# Minibinder variants against cysteine dioxygenase

Target, cysteine dioxygenase from Actinomycetes: MERGVLLAAAVADDSDWLDPQYQERPETRDWVLYPVHRASDGHLSILVAVFRAGVSTPVHNHGAWAVVGVYRGRERETWYRRLDDGRVPGRARLQVADTFVNPRGTVTVVPDGTIHSVEALDGTDAISIHVYGTDILTQNRSTFDLRTGSEAPFRPDFTDLGSER

Starting minibinder: GFEELLRRLDEFFEAFAEDAERSLRERGFSDEEIAEVKRQAREAQRRYREEFEDADRKGVSDEELEILAFALIFGYAMNVLRILHEAARRR

Predicted complex (target, then binder):
């Protein structure tokens, strides 16, 4: 299930509530991830992601549930079904299962085990807020390469992280 | 079901509010500032809890209740982050 309840009061029309420091992206970066909350026991984390228009995330999973709200811009989200049984290390064959566009104010529930990618649309940065049921910065999870049919560990890139002030 | 999801919602609301309060104390906010943040967070919790209970009374399916529960988790988190941002901005 990918449809969430719209939270218009929290997301759609109150765009000035999000601290501007979490909305910045240097022109040299395709995206910036701000870890704005990490629960002390690792059960929850919240990131703000700023994507350059036209940029797509890798195809990936989370190792936990996620709920994603689009704060600014529009995002295209694609969900994939795994065709293999996962028994061959490094191998994963995927098929597109669903594609939808998430405008500002859209909240999407991403169940644990979901494999997806997100692409920023339009000519401006897209900003989305991601609540995870784990400390996503340390969570074991995967990226997937559709062209080669491969699966690899997902490592946060230090250059992807923004500074919290 | 409804009872289990409501219990999980209440646990999330309380745990998140406790983490937020701890963060404010570590950052040197006054007791009065923290009390106001807690008041606003509890009001948001009350509203979202009522929304969840109303959906159950209207007979939405267990699957729809689970989706609503996650949406309410998101909404509560956003409300608390907004409250924290406003508190920090006043300093």
């Amino acid at each position: 299930m990918e449809r969430g309840v719209l939270l218009a009061a929290a997301v759609a029309d109150d765009s000035d509530w999000l601290d501007p420091q979490y909305q910045e992206r240097p022109e040299t970066r395709d995206w910036v991830l701000y870890p704005v909350h990490r629960a002390s026991d690792g059960h929850l984390s919240i990131l703000v992601a700023v994507f350059r228009a036209g940029v797509s995330t890798p195809v990936h999973n989370h190792g936990a549930w996620a709920v994603v709200g689009v704060y600014r811009g529009r995002e295209r989200e694609t969900w994939y079904r795994r065709l293999d049984d996962g028994r061959v290390p490094g191998r994963a064959r995927l098929q597109v299962a669903d594609t939808f566009v998430n405008p500002r104010g859209t909240v999407t529930v991403v169940p644990d085990g979901t494999i997806h990618s997100v692409e920023a649309l339009d000519g401006t940065d897209a900003i989305s807020i991601h609540v995870y049921g784990t400390d996503i910065l340390t969570q074991n999870r995967s990226t997937f390469d559709l062209r080669t049919g491969s699966e690899a560990p997902f490592r946060p890139d230090f250059t992807d992280l923004g500074s919290e002030r | 079901g409804f009872e289990e999801l409501l219990r999980r919602l209440d646990e999330f609301f309380e745990a998140f509010a406790e983490d937020a309060e701890r963060s404010l104390r570590e950052r040197g906010f006054s007791d009065e500032e923290i009390a106001e943040v807690k008041r606003q967070a509890r009001e948001a919790q009350r509203r979202y809890r009522e929304e969840f209970e109303d959906a159950d009374r209207k007979g939405v399916s267990d699957e729809e209740l689970e989706i609503l529960a996650f949406a309410l988790i998101f909404g509560y988190a956003m409300n608390v982050l907004r409250i924290l941002h406003e508190a920090a901005r006043r300093r």

All structures and binding effects here, however plausible, are computed rather than measured.

## 1. F12Y/L68V/F74K/R82Q

Predicted affinity falls sharply with F12Y/L68V/F74K/R82Q, and the binder can no longer be placed reliably. In the starting design, F74 on helix 3 sits among target V11, V67, V107, I129 and V131. Burying a lysine's charge there is a likely cause, although the other replacements may contribute.

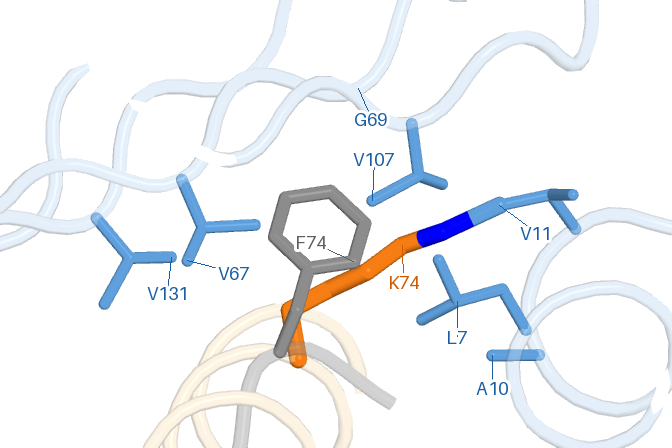
F74K, with the old side chain gray, the new one orange, and target residues including V11, V67 and V107 blue. Each close-up shows one of several predicted models, with close polar atoms joined by dashes; the text follows the consensus of the predictions, so the two can differ.

## 2. F74I

F74I greatly underperforms the starting design in silico. Isoleucine retains target V11, V67, V107 and V131 but loses V68, G69 and I129, and the binder shifts. Hydrophobicity alone seems insufficient without the reach and flat shape of a phenyl ring.

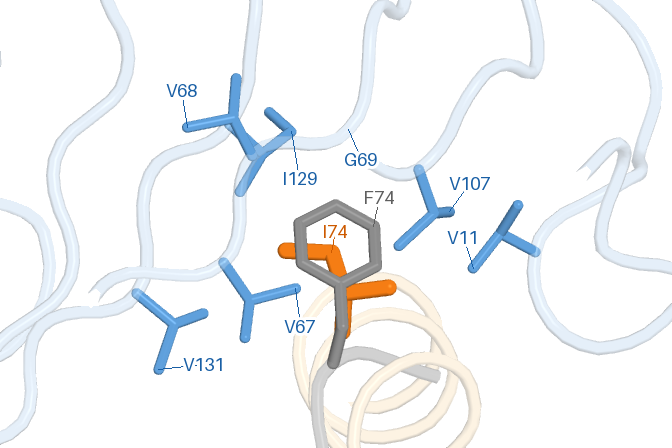
F74I among target V11, V67, G69, V107, I129 and V131.

## 3. G75Q

G75Q is predicted to be helpful and gives the new working design. On helix 3, glycine grazes target L7, while glutamine grazes A8. Elsewhere, binder R22 gains a hydrogen bond to target S40. The local contacts explain little, but replacing glycine may steady the helix.

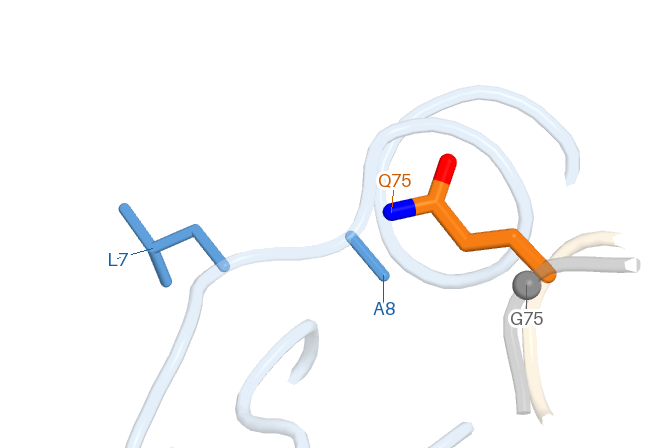
G75Q beside target L7 and A8.

## 4. A71L

Predicted binding is stronger with A71L, which is carried forward. This helix 3 position keeps its contact with target L6 and now reaches V107, while binder M78 picks up target A10. Leucine probably fills nonpolar space that alanine leaves open.

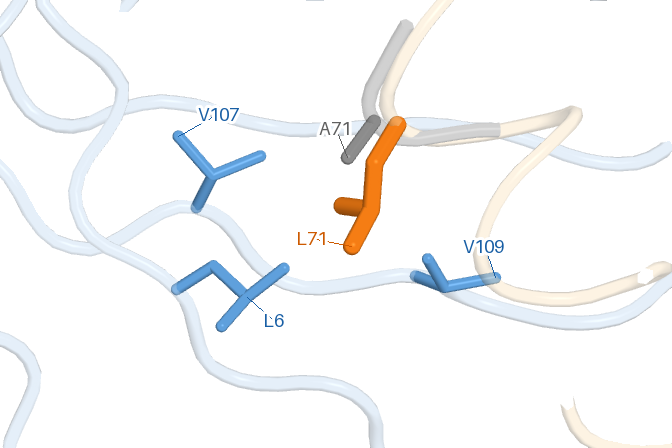
A71L with target L6, V107 and V109.

## 5. E11R/I67L/Q75E/R82K

Predicted affinity rises with E11R/I67L/Q75E/R82K, and this variant becomes the working design. Where glutamine only brushed target A8 and A9, binder E75 rests against both and hydrogen-bonds to the backbone of A9 and A10. Binder L67 settles onto target V109.

Binder K82 keeps target W17 but gives up arginine's salt bridge to D13, and R11 on helix 1 finds no lasting partner. The backbone hydrogen bonds could account for the gain, but no replacement is tested alone.

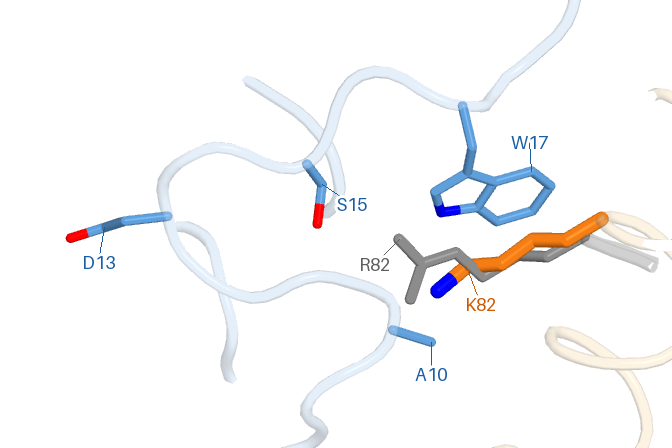
R82K near target A10, D13 and W17.

## 6. R22D/M78L/L81V/K82P

R22D/M78L/L81V/K82P is computed to be highly unfavorable, leaving no dependable binding geometry. In the working design, R22 hydrogen-bonds to target S40, and binder M78, L81 and K82 gather around target W17. Proline may distort helix 3 at this patch, though its effect cannot be separated from the rest.

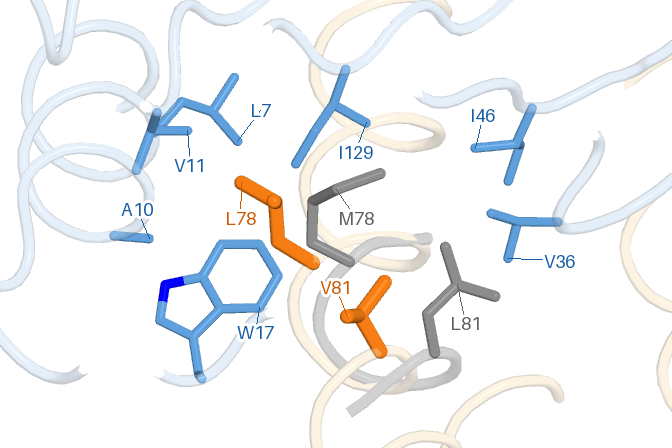
M78L and L81V with target A10, W17, I46 and I129.

## 7. F70K/I73L/F74Y/H85R

With F70K/I73L/F74Y/H85R, predicted binding is much weaker. Binder position 70 keeps target W65 but loses V67 and V109, and position 74 loses target A8 and V11. The binder shifts, breaking the hydrogen bonds from its D19 to target S40.

Binder R85 does gain a salt bridge to target D16. Plausibly that cannot offset placing a charge and a hydroxyl against nonpolar strands.

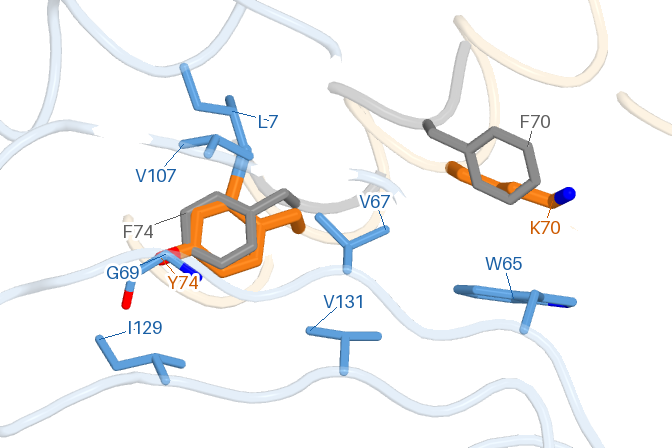
F74Y and F70K against target W65, V67, V107 and V131.

## 8. M78I

M78I underperforms the working design in silico. This helix 3 residue still meets target A10, W17 and I129 but no longer I46. Binder K82 gains a hydrogen bond to the backbone of target A10, yet the shorter, branched isoleucine seems a poorer fit than flexible methionine.

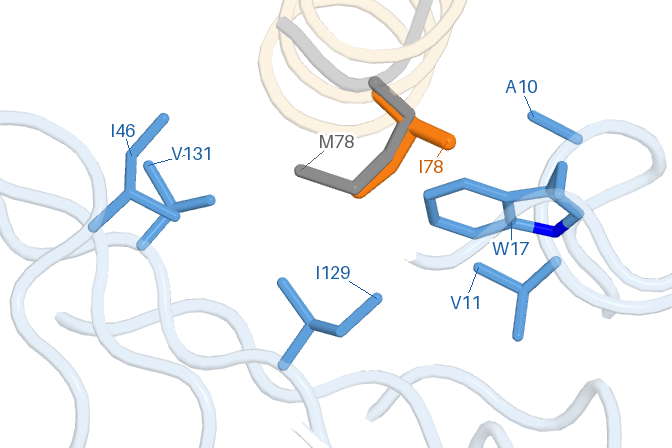
M78I among target A10, W17, I46 and I129.

## 9. A15T

A15T is predicted to be harmless but brings no clear benefit, so it is not kept. Alanine on helix 1 has no persistent target contact, and threonine only skims target D41. Binder L81 also loses target W17, with little net effect.

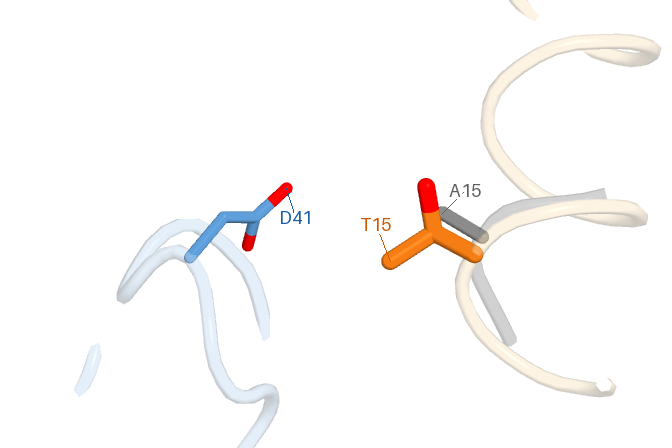
A15T beside target D41.

## 10. F70A

F70A makes predicted affinity fall steeply. Alanine still touches target W65 but cannot reach V67 or V109. The binder moves, and its D19 loses the hydrogen bonds to target S40, as in the variant containing F70K. The large ring probably helps seat helix 3.

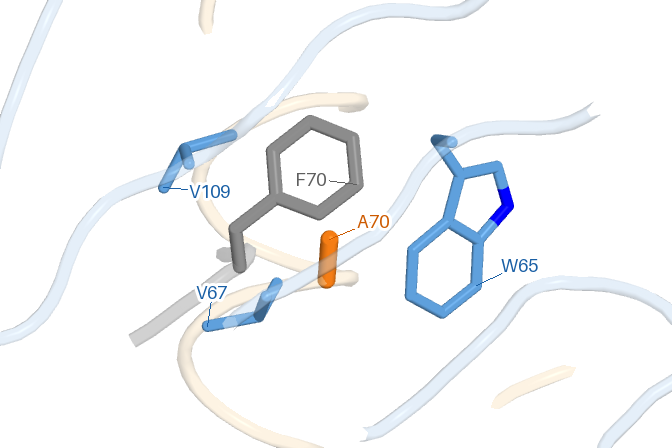
F70A with target W65, V67 and V109.

## 11. F12D/A15T/L67R/H85A

F12D/A15T/L67R/H85A outperforms the working design in silico and takes its place. On helix 1, T15 now hydrogen-bonds to target D41 and R11 leans on target H43. Binder R67 keeps target V109, and E51 on helix 2 forms a salt bridge with target R3.

There are apparent costs. Binder position 12 trades packing on target L44 for a like charge near D41, position 85 loses target D19, and binder F70 slips off target V67 and V109. Since A15T alone is neutral, the gain seems to need at least one of the other replacements.

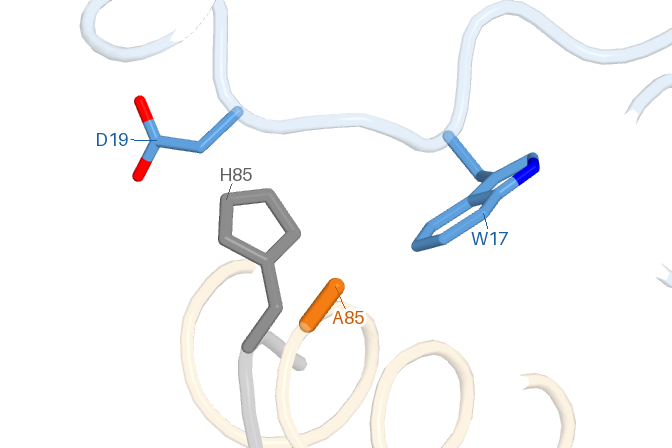
H85A near target W17 and D19.

## 12. R11L/T15S/L71F/L81H

R11L/T15S/L71F/L81H is predicted to be very harmful. Binder position 11 loses target H43, and position 15 loses its hydrogen bond to target D41. Binder H81 meets target V36 instead of W17 and I46, while F71 leaves target V109 and spreads over L6, L7, A8 and V107. The new aromatic packing evidently does not compensate, but the blame cannot be assigned to any one replacement.

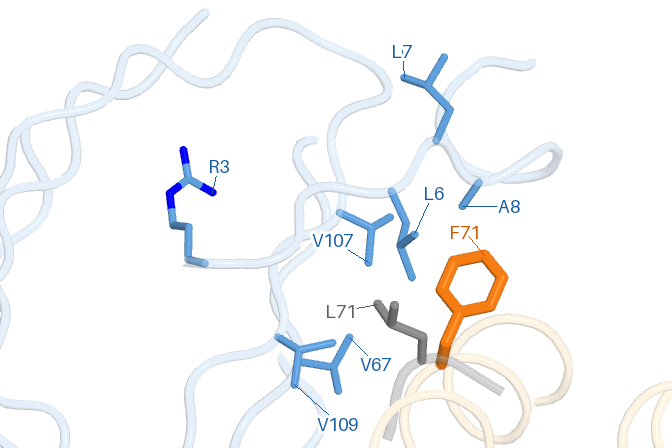
L71F among target L6, L7, A8, V107 and V109.

## 13. A85F

Predicted affinity is essentially unchanged by A85F, and the working design keeps alanine. Near the end of helix 3, alanine just brushes target W17, whereas phenylalanine lies against target W17, L18, D19 and Y22. The contacts do not explain why this broader coverage earns nothing.

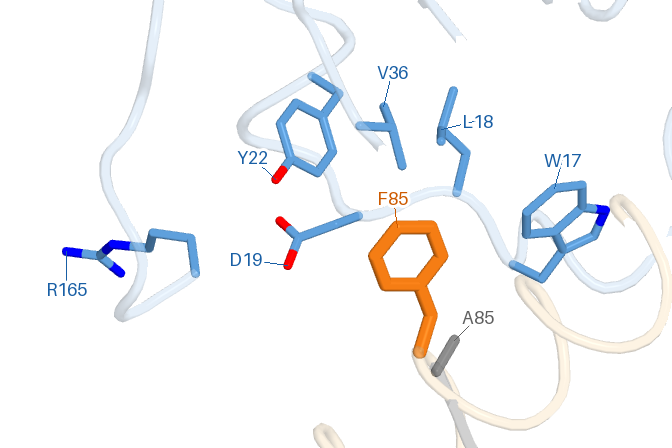
A85F with target W17, L18, D19 and Y22.

## 14. D19T

D19T on the binder is computed to be neutral and is not adopted. Aspartate on helix 1 hydrogen-bonds to the side chain and backbone of target S40, while threonine bonds to target H37 instead. Binder T15 loses target D41, but binder R11 gains a salt bridge to it. These polar exchanges may roughly cancel.

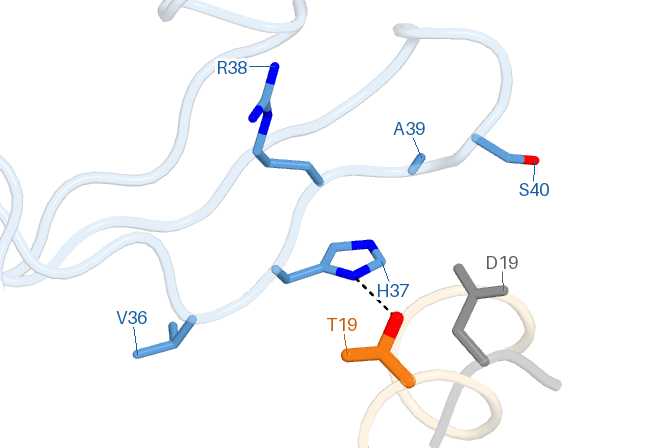
D19T beside target H37 and S40.

## 15. A77M

A77M leaves predicted binding about level and is set aside. Alanine on helix 3 lightly touches target I46 and V131, and methionine presses against L44 and I46. The site seems to have room for a larger side chain without needing one.

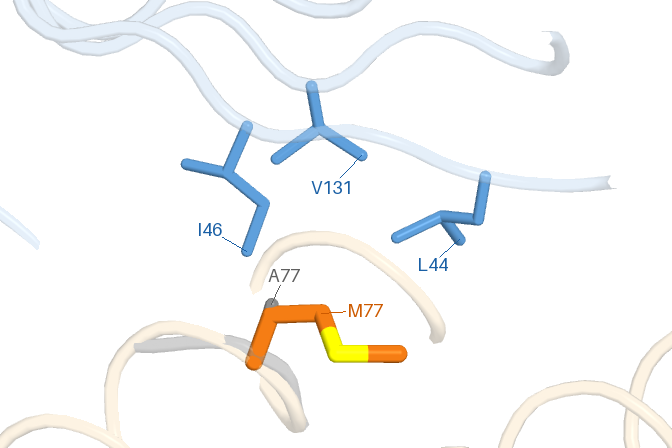
A77M with target L44, I46 and V131.

## 16. D19I

Predicted binding is far weaker with D19I. Isoleucine stays against target H37 but loses S40, and binder T15 parts from target D41. The neutral D19T variant shares those losses, yet hydrogen-bonds to H37 and gains a salt bridge to D41. The comparison suggests that binder position 19 needs a side chain capable of hydrogen bonding.

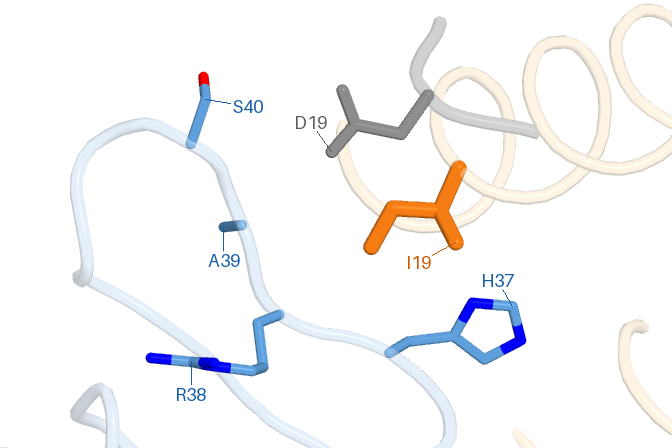
D19I near target H37, A39 and S40.

## Final design

Variant 11 is the overall best, with a confidently modelled interface and far stronger predicted binding than the start. It carries E11R/F12D/A15T/I67R/A71L/G75E/R82K/H85A.

Final sequence: GFEELLRRLDRDFETFAEDAERSLRERGFSDEEIAEVKRQAREAQRRYREEFEDADRKGVSDEELERLAFLLIFEYAMNVLKILAEAARRR

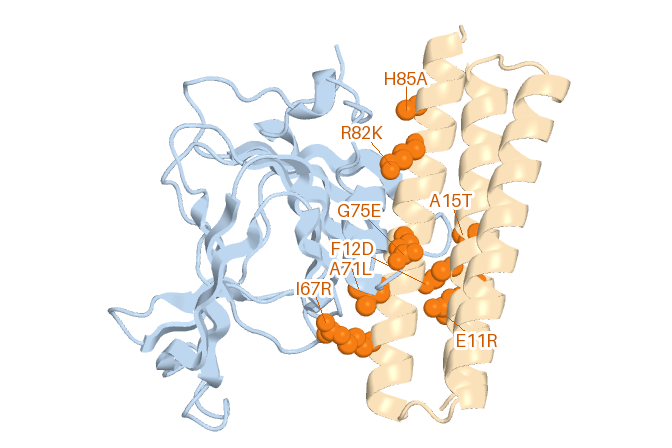
The final complex, with the target pale blue, the binder pale orange and side chains that differ from the start as orange spheres.

## What this target wants

The predictions favor a nonpolar face on binder helix 3, with phenylalanine at 74 against target V11, V67, G69, V107 and V131, and another at 70 against target W65. Leucine suits position 71, near target L7 and V109. Methionine at 78 and leucine at 81 cover target W17, although 81 is never varied alone.

Around this core, the predictions favor polar partners. Binder position 19 does well with aspartate or threonine, bonding to target S40 or H37. In the final model, binder T15 bonds to target D41, binder E51 and E75 pair with target R3, and binder K82 pairs with target D13, though the separate value of these links is unproven.

The predictions argue against shrinking binder F70 or F74, or placing isoleucine at 19 or 78. Combined variants also cast suspicion on polar groups at 70, 74 or 81 and on proline within helix 3. Extra bulk at 77 or 85 adds contact without raising predicted affinity.